Swaps in a minibinder against a Bacillota nuclease domain

A tyrosine on one of the target's strands lay against a helix of the starting binder, in a site that also offered charged side chains and exposed backbone. The target was a Phage-Barnase-EndoU-ColicinE5/D-RelE like nuclease 2 domain-containing protein from Bacillota, possibly just one domain of it, and the minibinder had 91 residues. All structures and binding effects described here were predicted by computation, and none was measured.

Target sequence: MFIPKRNDNNRPYLWVTKNPLDTEVALTVETYESHIIGDHQNDLSRELVLPYVKGVIEQPRFIYCDKDYEKNKRVRYTDQVYLEQFGKIQNLVIIVDTDRYPNEIVTWMVKSNTKQEIIKGKGGLIYDSRAKDNK

Starting binder: SPGGPPTPEDRAEARIIARLHDRFERRVRESGKADMGLLKEIIERLLHQLGPEYEENLEQVYREARSGEMPPYGVVRILRAMLEQLQREVQ

Co-folded model of the target and the binder:
Amino acid sequence: MFIPKRNDNNRPYLWVTKNPLDTEVALTVETYESHIIGDHQNDLSRELVLPYVKGVIEQPRFIYCDKDYEKNKRVRYTDQVYLEQFGKIQNLVIIVDTDRYPNEIVTWMVKSNTKQEIIKGKGGLIYDSRAKDNK
Amino acid sequence: SPGGPPTPEDRAEARIIARLHDRFERRVRESGKADMGLLKEIIERLLHQLGPEYEENLEQVYREARSGEMPPYGVVRILRAMLEQLQREVQ
């Protein structure tokens, strides 16, 4: 972790890390408690992918503009992860607001079938792990 | 191995796969590239140990690593998760 857990004047972080563009991204305690645990207790996939979230922020396959990009400069980080509980490779999509420093994770989703279509349909690609010239 | 309680041979095979995975990850870290020979061996051993229901997942990993669609760090993460599953199953 680049920045240790702060004594928080506003928002305590569970962790802060850096994406491949050297931009800081944080998971706040509030996001974890309200959106990962609190609002989605019947959706085990969100909890099951928690160990992969930091790694996908640090080394995503793609970062692209969300459809709500004009609000909060929202983006999506994505990569594939394996979930033993499903016996299958799944698509992890992490929603991040980039209008603040550090950027803040809003939520994440686990999807089984949309990776190729997400890439084709977004148009606003920010980072491609396959590319040499993302900067 | 399917069909019974784990054996000492199953645990030994899991340790071999773990060492191959460590070497694979190290080469990714050092070179930025997936060593496709190591990858193939890890996948074949994992498939043998985990069983045929994992063939589609493992073929996807191999195919996408070879084509470059899956970044090498993504390959490391997926294989680690499958190895951890195997390690739990053979304890």
């Amino acid at each position: 972790m680049f920045i240790p857990k702060r004594n928080d004047n506003n928002r305590p972080y569970l962790w802060v890390t850096k994406n491949p563009l050297d931009t800081e991204v944080a998971l706040t305690v509030e996001t974890y408690e309200s959106h990962i645990i609190g609002d989605h207790q019947n959706d085990l996939s969100r909890e099951l992918v928690l160990p992969y979230v930091k790694g996908v922020i640090e080394q995503p396959r793609f970062i692209y503009c969300d459809k709500d990009y004009e609000k909060n400069k929202r983006v999506r980080y994505t990569d594939q992860v394996y979930l033993e509980q499903f016996g299958k490779i799944q698509n992890l999509v992490i929603i991040v607001d980039t209008d603040r420093y550090p950027n803040e994770i809003v939520t994440w989703m686990v999807k089984s079938n949309t990776k190729q279509e997400i890439i084709k349909g977004k148009g606003g690609l920010i980072y491609d792990s396959r590319a040499k010239d993302n900067k | 191995s399917p069909g019974g309680p784990p054996t000492p041979e199953d645990r030994a095979e899991a340790r071999i796969i773990a060492r191959l995975h460590d070497r694979f990850e190290r080469r990714v870290r050092e070179s930025g590239k997936a060593d496709m020979g190591l990858l193939k061996e890890i996948i074949e051993r994992l498939l043998h140990q985990l069983g045929p229901e994992y063939e589609e997942n493992l073929e996807q990993v191999y195919r996408e690593a070879r084509s470059g669609e899956m970044p090498p760090y993504g390959v490391v993460r997926i294989l680690r998760a499958m190895l951890e599953q195997l390690q739990r199953e053979v304890q």

The binder faced the target with helix 3, helix 4 and the loop between them. Each mutant was made from the best design so far and compared with it.

Mutant 1. R77Y replaced a helix 4 arginine that lay against target V56, hydrogen-bonded to the backbone of Q59 and formed a salt bridge with D79. The calculation strongly disfavored the swap. No reliable pose emerged, so tyrosine's contacts could not be read. A neutral, rigid ring probably could not stand in for a long cation that reached both an acid and the backbone.

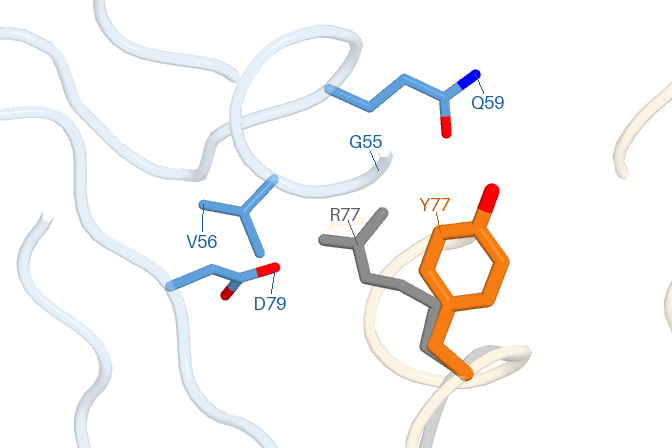
R77Y laid onto the earlier design's pose near target G55, V56, Q59 and D79, with the old side chain gray, the new one orange and target residues blue. Dashes in these pictures mark polar contacts in a single prediction; the description keeps to bonds found in a majority of the models.

Mutant 2. G74A added a methyl group in helix 4, where glycine only grazed target D79. This was expected to hurt badly, and the model could not place the binder with confidence. A nonpolar group may have crowded the carboxylate while offering it no hydrogen bond.

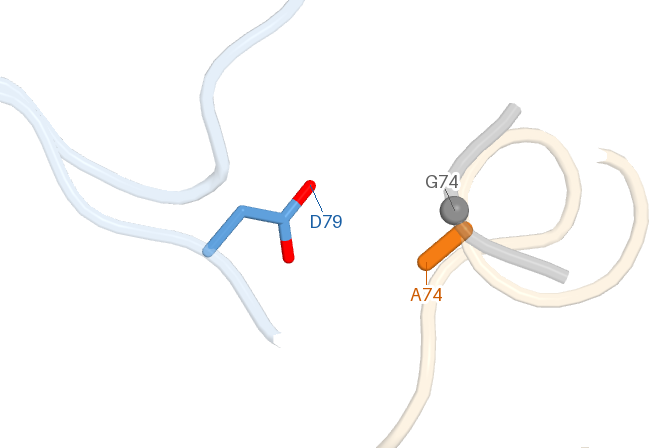
G74A beside target D79.

Mutant 3. G74S put serine at the same spot, at the edge of target D79. Predicted binding was about unchanged. The serine hydrogen-bonded to D79, while binder E64 lost its salt bridge with target R61. Since serine is larger than alanine, size alone could not explain mutant 2; a side chain here seemed acceptable if it could bond to the acid. Glycine was kept.

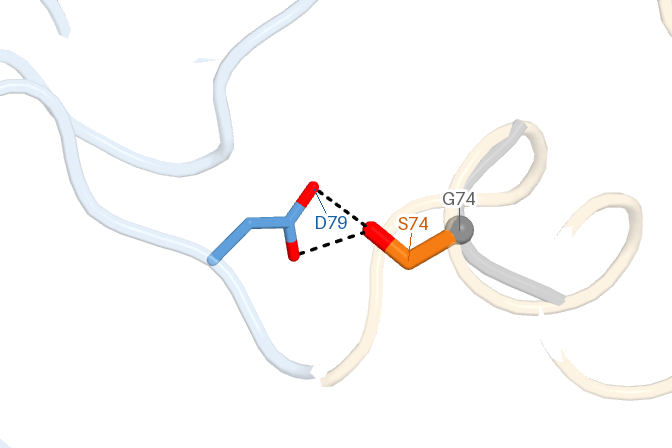
G74S beside target D79.

Mutant 4. A81L enlarged a helix 4 alanine that rested on target Y82. The swap was predicted to destabilize the complex severely. There was no trustworthy pose to inspect, but the helix may have sat too close to the tyrosine to admit a leucine.

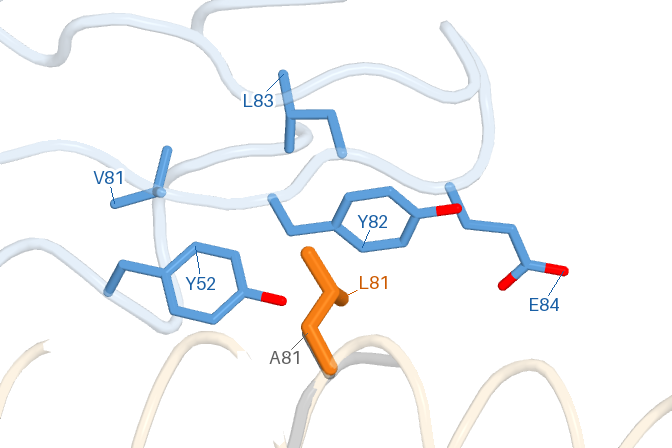
A81L laid onto the earlier design's pose near target Y52, V81, Y82, L83 and E84.

Mutant 5. Y54H changed a helix 3 tyrosine that made only glancing contact with target Y82. This mutant was expected to be a much stronger binder. Histidine settled against Y82, suggesting that the smaller ring fitted beside it more readily. Y54H was carried forward in the best design so far.

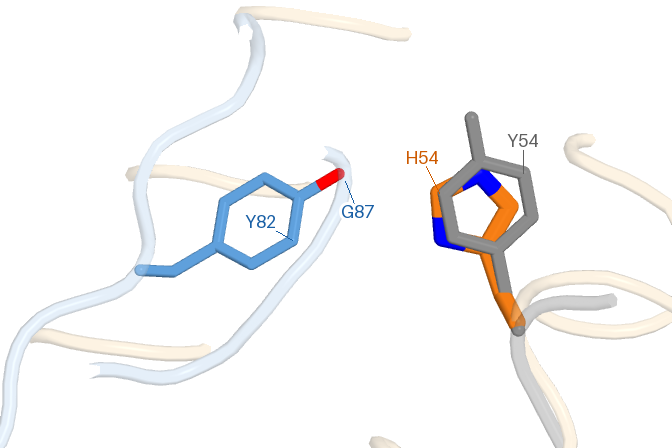
Y54H near target Y82 and G87.

Mutant 6. R77S shortened the arginine, which now hydrogen-bonded to the backbone of target G55 and Q59 and still paired with D79. A large destabilization of the complex was predicted. Serine just brushed target Y52, and binder A81 lost its packing against that residue. With both a bulky and a small neutral replacement faring poorly, the position appeared to need arginine's reach and positive charge.

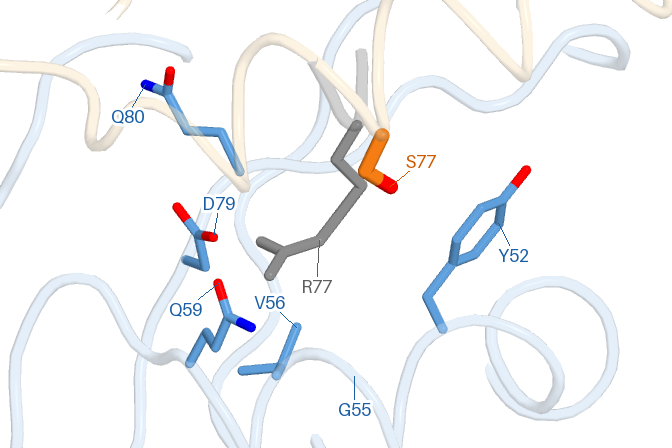
R77S among target Y52, G55, V56, Q59, D79 and Q80.

Mutant 7. Y73E put an acid in place of the helix 4 tyrosine that leaned on target Q59. The calculation disfavored it. Glutamate still lay against Q59, so the contacts did not explain the drop. Losing the broad ring surface, or adding negative charge in the neighborhood of target D79, may have been responsible.

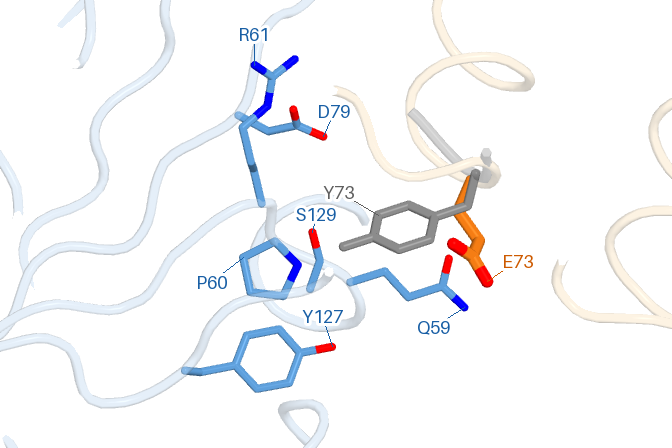
Y73E with target Q59, P60, R61, D79, Y127 and S129.

Mutant 8. E69Q removed the charge from a loop residue whose backbone hydrogen-bonded to target R61. It was expected neither to help nor to hurt appreciably. Glutamine kept that bond, and binder R77 gained packing against target Y52. A bond made by the main chain would plausibly be indifferent to such a swap. Glutamate stayed.

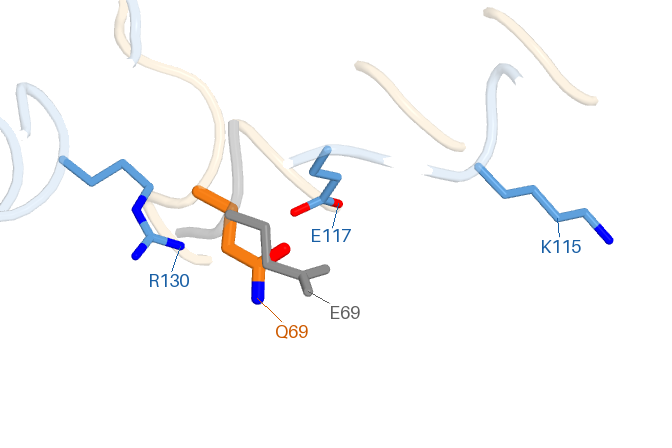
E69Q near target K115, E117 and R130.

Mutant 9. A81I introduced a β-branched side chain where alanine now touched target Y52 and Y82. The result was expected to be a much weaker binder. Isoleucine contacted both tyrosines and binder I78 gained contact with Y82, but binder H54 lost its place against that ring. Together with A81L, this suggested that extra bulk disturbed a close fit, even when the added surface was hydrophobic.

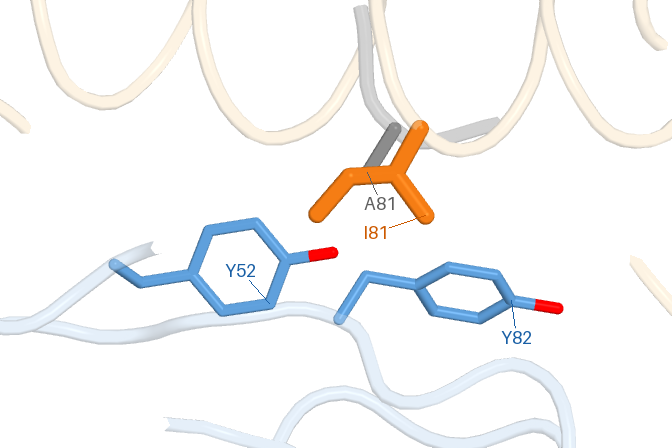
A81I with target Y52 and Y82.

Mutant 10. V61F enlarged a helix 3 valine that scarcely reached target I89. It was heavily disfavored by the calculation. Phenylalanine did pack against I89, binder Q60 met target K115, and binder E64 hydrogen-bonded to target Q80 and the backbone of Q116. However, the binder lost the contacts of H54 with target Y82, N57 with the G87 backbone and E64 with R61. The ring probably shifted helix 3, trading existing contacts for less useful ones.

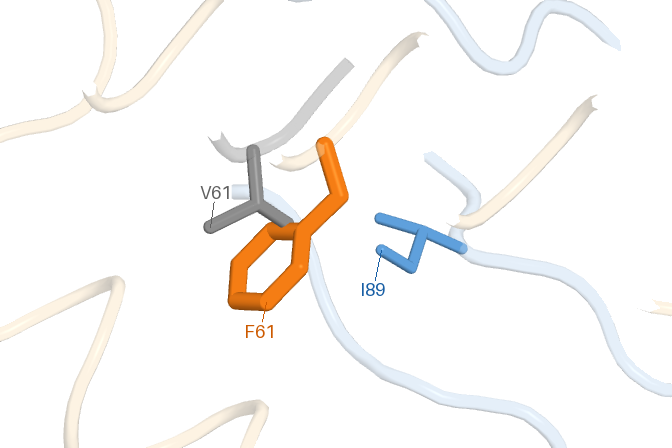
V61F beside target I89.

Mutant 11. E64L replaced the helix 3 glutamate that formed a salt bridge with target R61. The swap was expected to hurt considerably. Leucine made only marginal contact with target Q80, and binder R77 gained packing against G55. The same bridge had disappeared in mutant 3 without a net penalty, so its loss may not have been the whole cause; placing a nonpolar group among polar target residues likely contributed.

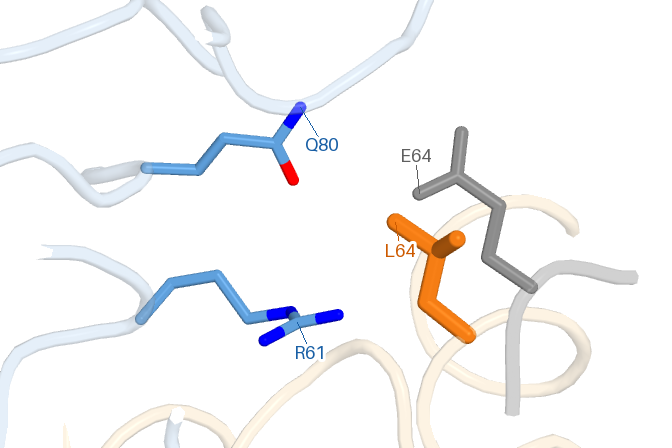
E64L near target R61 and Q80.

Mutant 12. Q85L changed a helix 4 glutamine that hydrogen-bonded to target Y82 and lay against E84. The model predicted that this would destabilize the complex. Leucine kept the E84 contact but could not make the hydrogen bond. Binder H54 came away from target Y82, and binder A81 from Y52. Binder E89 was no longer near the like charge of target E84, but any relief was insufficient. A polar amide seemed better suited to this edge of the site.

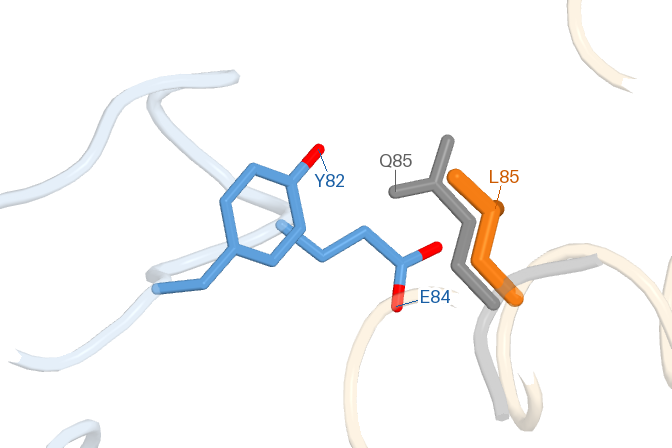
Q85L with target Y82 and E84.

Mutant 13. N57F replaced a helix 3 asparagine that hydrogen-bonded to the backbone of target G87 and I89 and also packed against I89. A far weaker binder was expected, and the prediction settled on no dependable arrangement. The cause could have been the lost hydrogen bonds, a ring too large to sit so near the strand, or both.

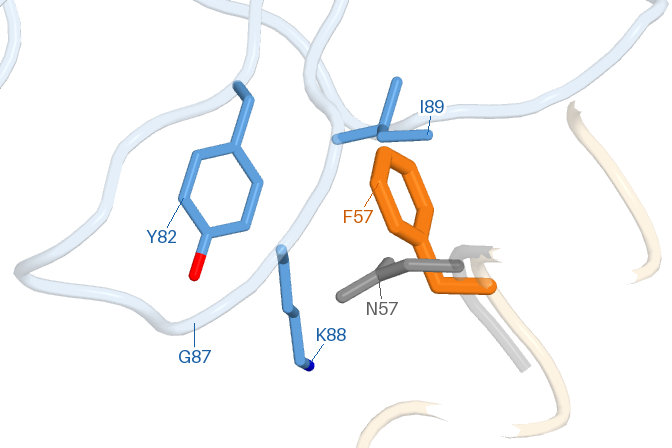
N57F laid onto the earlier design's pose near target Y82, G87, K88 and I89.

Mutant 14. P71N replaced a loop proline that rested against target R61 and S129. The swap was favored by the calculation. Asparagine hydrogen-bonded to target D79 and the backbone of Q59 and P60, while packing against R61 and D79. Elsewhere, binder E64 bonded to target Q80, the binder's G68 backbone bonded to R130, and binder I78 reached Y82. The binder gave up the contacts of H54 with target Y82, N57 with the I89 backbone and E64 with R61. An amide that both donates and accepts hydrogen bonds probably suited this polar recess better than proline, enough to outweigh those losses. Y54H/P71N became the best design so far.

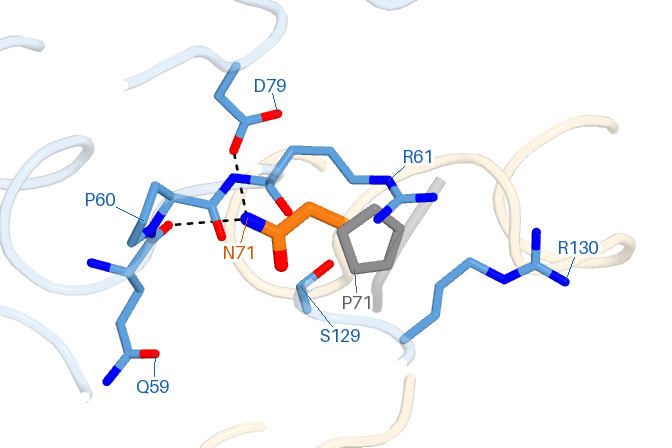
P71N among target Q59, P60, R61, D79, S129 and R130.

Mutant 15. E69D shortened the loop glutamate, which now formed a salt bridge with target R130 alongside its backbone bond to R61. The predicted stability of the complex was essentially the same. Aspartate preserved both interactions, so either length of acid apparently reached the flexible arginine. The swap was not retained.

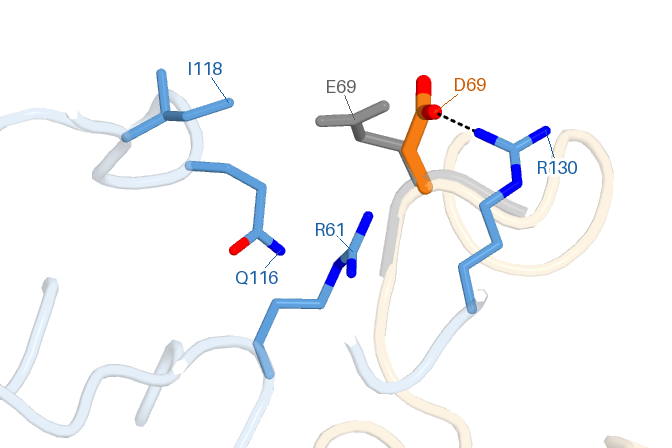
E69D with target R61, Q116, I118 and R130.

Mutant 16. N57A trimmed the asparagine, which at this stage hydrogen-bonded to the backbone of target G87 and lay against I89. The calculation showed no real preference. Alanine packed against target Y82 and I89, binder H54 gained a hydrogen bond to Y82, and binder A81 lost contact with it. The G87 bond thus seemed replaceable, making bulk the likelier problem in N57F, although that mutant had been made before P71N. Asparagine was kept.

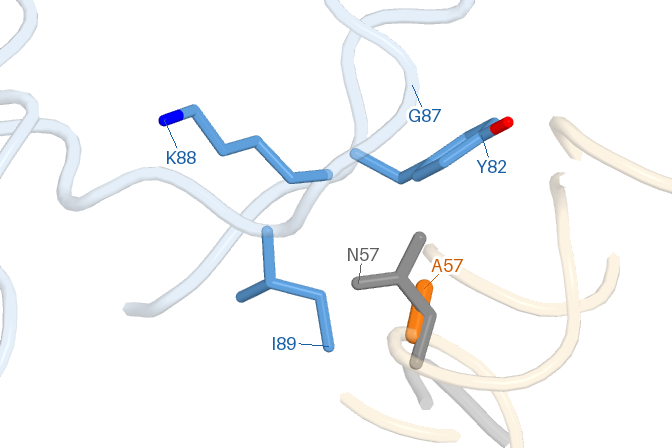
N57A with target Y82, G87, K88 and I89.

The best design overall was Y54H/P71N. It had a confidently modelled interface and was expected to be a much stronger binder than the starting design.

Final binder: SPGGPPTPEDRAEARIIARLHDRFERRVRESGKADMGLLKEIIERLLHQLGPEHEENLEQVYREARSGEMNPYGVVRILRAMLEQLQREVQ

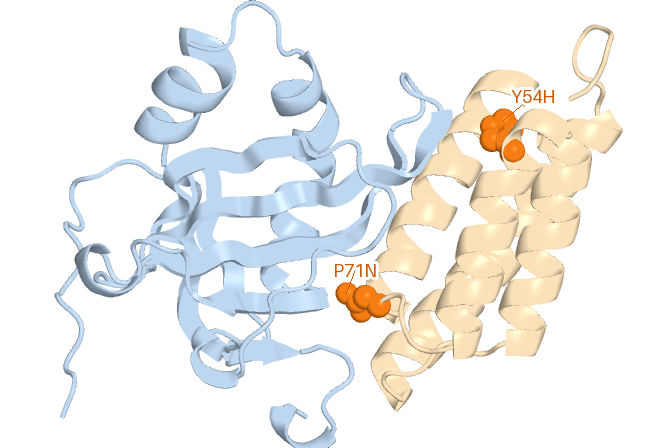
The whole final complex, with the target pale blue, the binder pale orange and the side chains that differ from the start as orange spheres.

For this target, the predictions favored a polar network around its D79 and the backbone of G55, Q59 and P60. On the binder, that meant arginine at 77, asparagine at 71, glycine or serine at 74, and tyrosine rather than glutamate at 73. Binder 64 did best as glutamate, paired with target R61 or Q80. Position 69 bonded through its backbone and tolerated glutamine or aspartate.

Around target Y82 and I89, the predictions favored a close fit with modest side chains: alanine at binder 81, valine at 61, asparagine or alanine at 57, and glutamine at 85. Histidine was preferred to tyrosine at 54, though its contact with Y82 did not persist in the final model. Binder I78 and M82 supplied hydrophobic packing and R88 paired with target E84, but these were never varied. The swaps to avoid, by these calculations, were bulky hydrophobic residues at 57, 61 and 81, leucine at 64 or 85, alanine at 74, and neutral replacements for R77.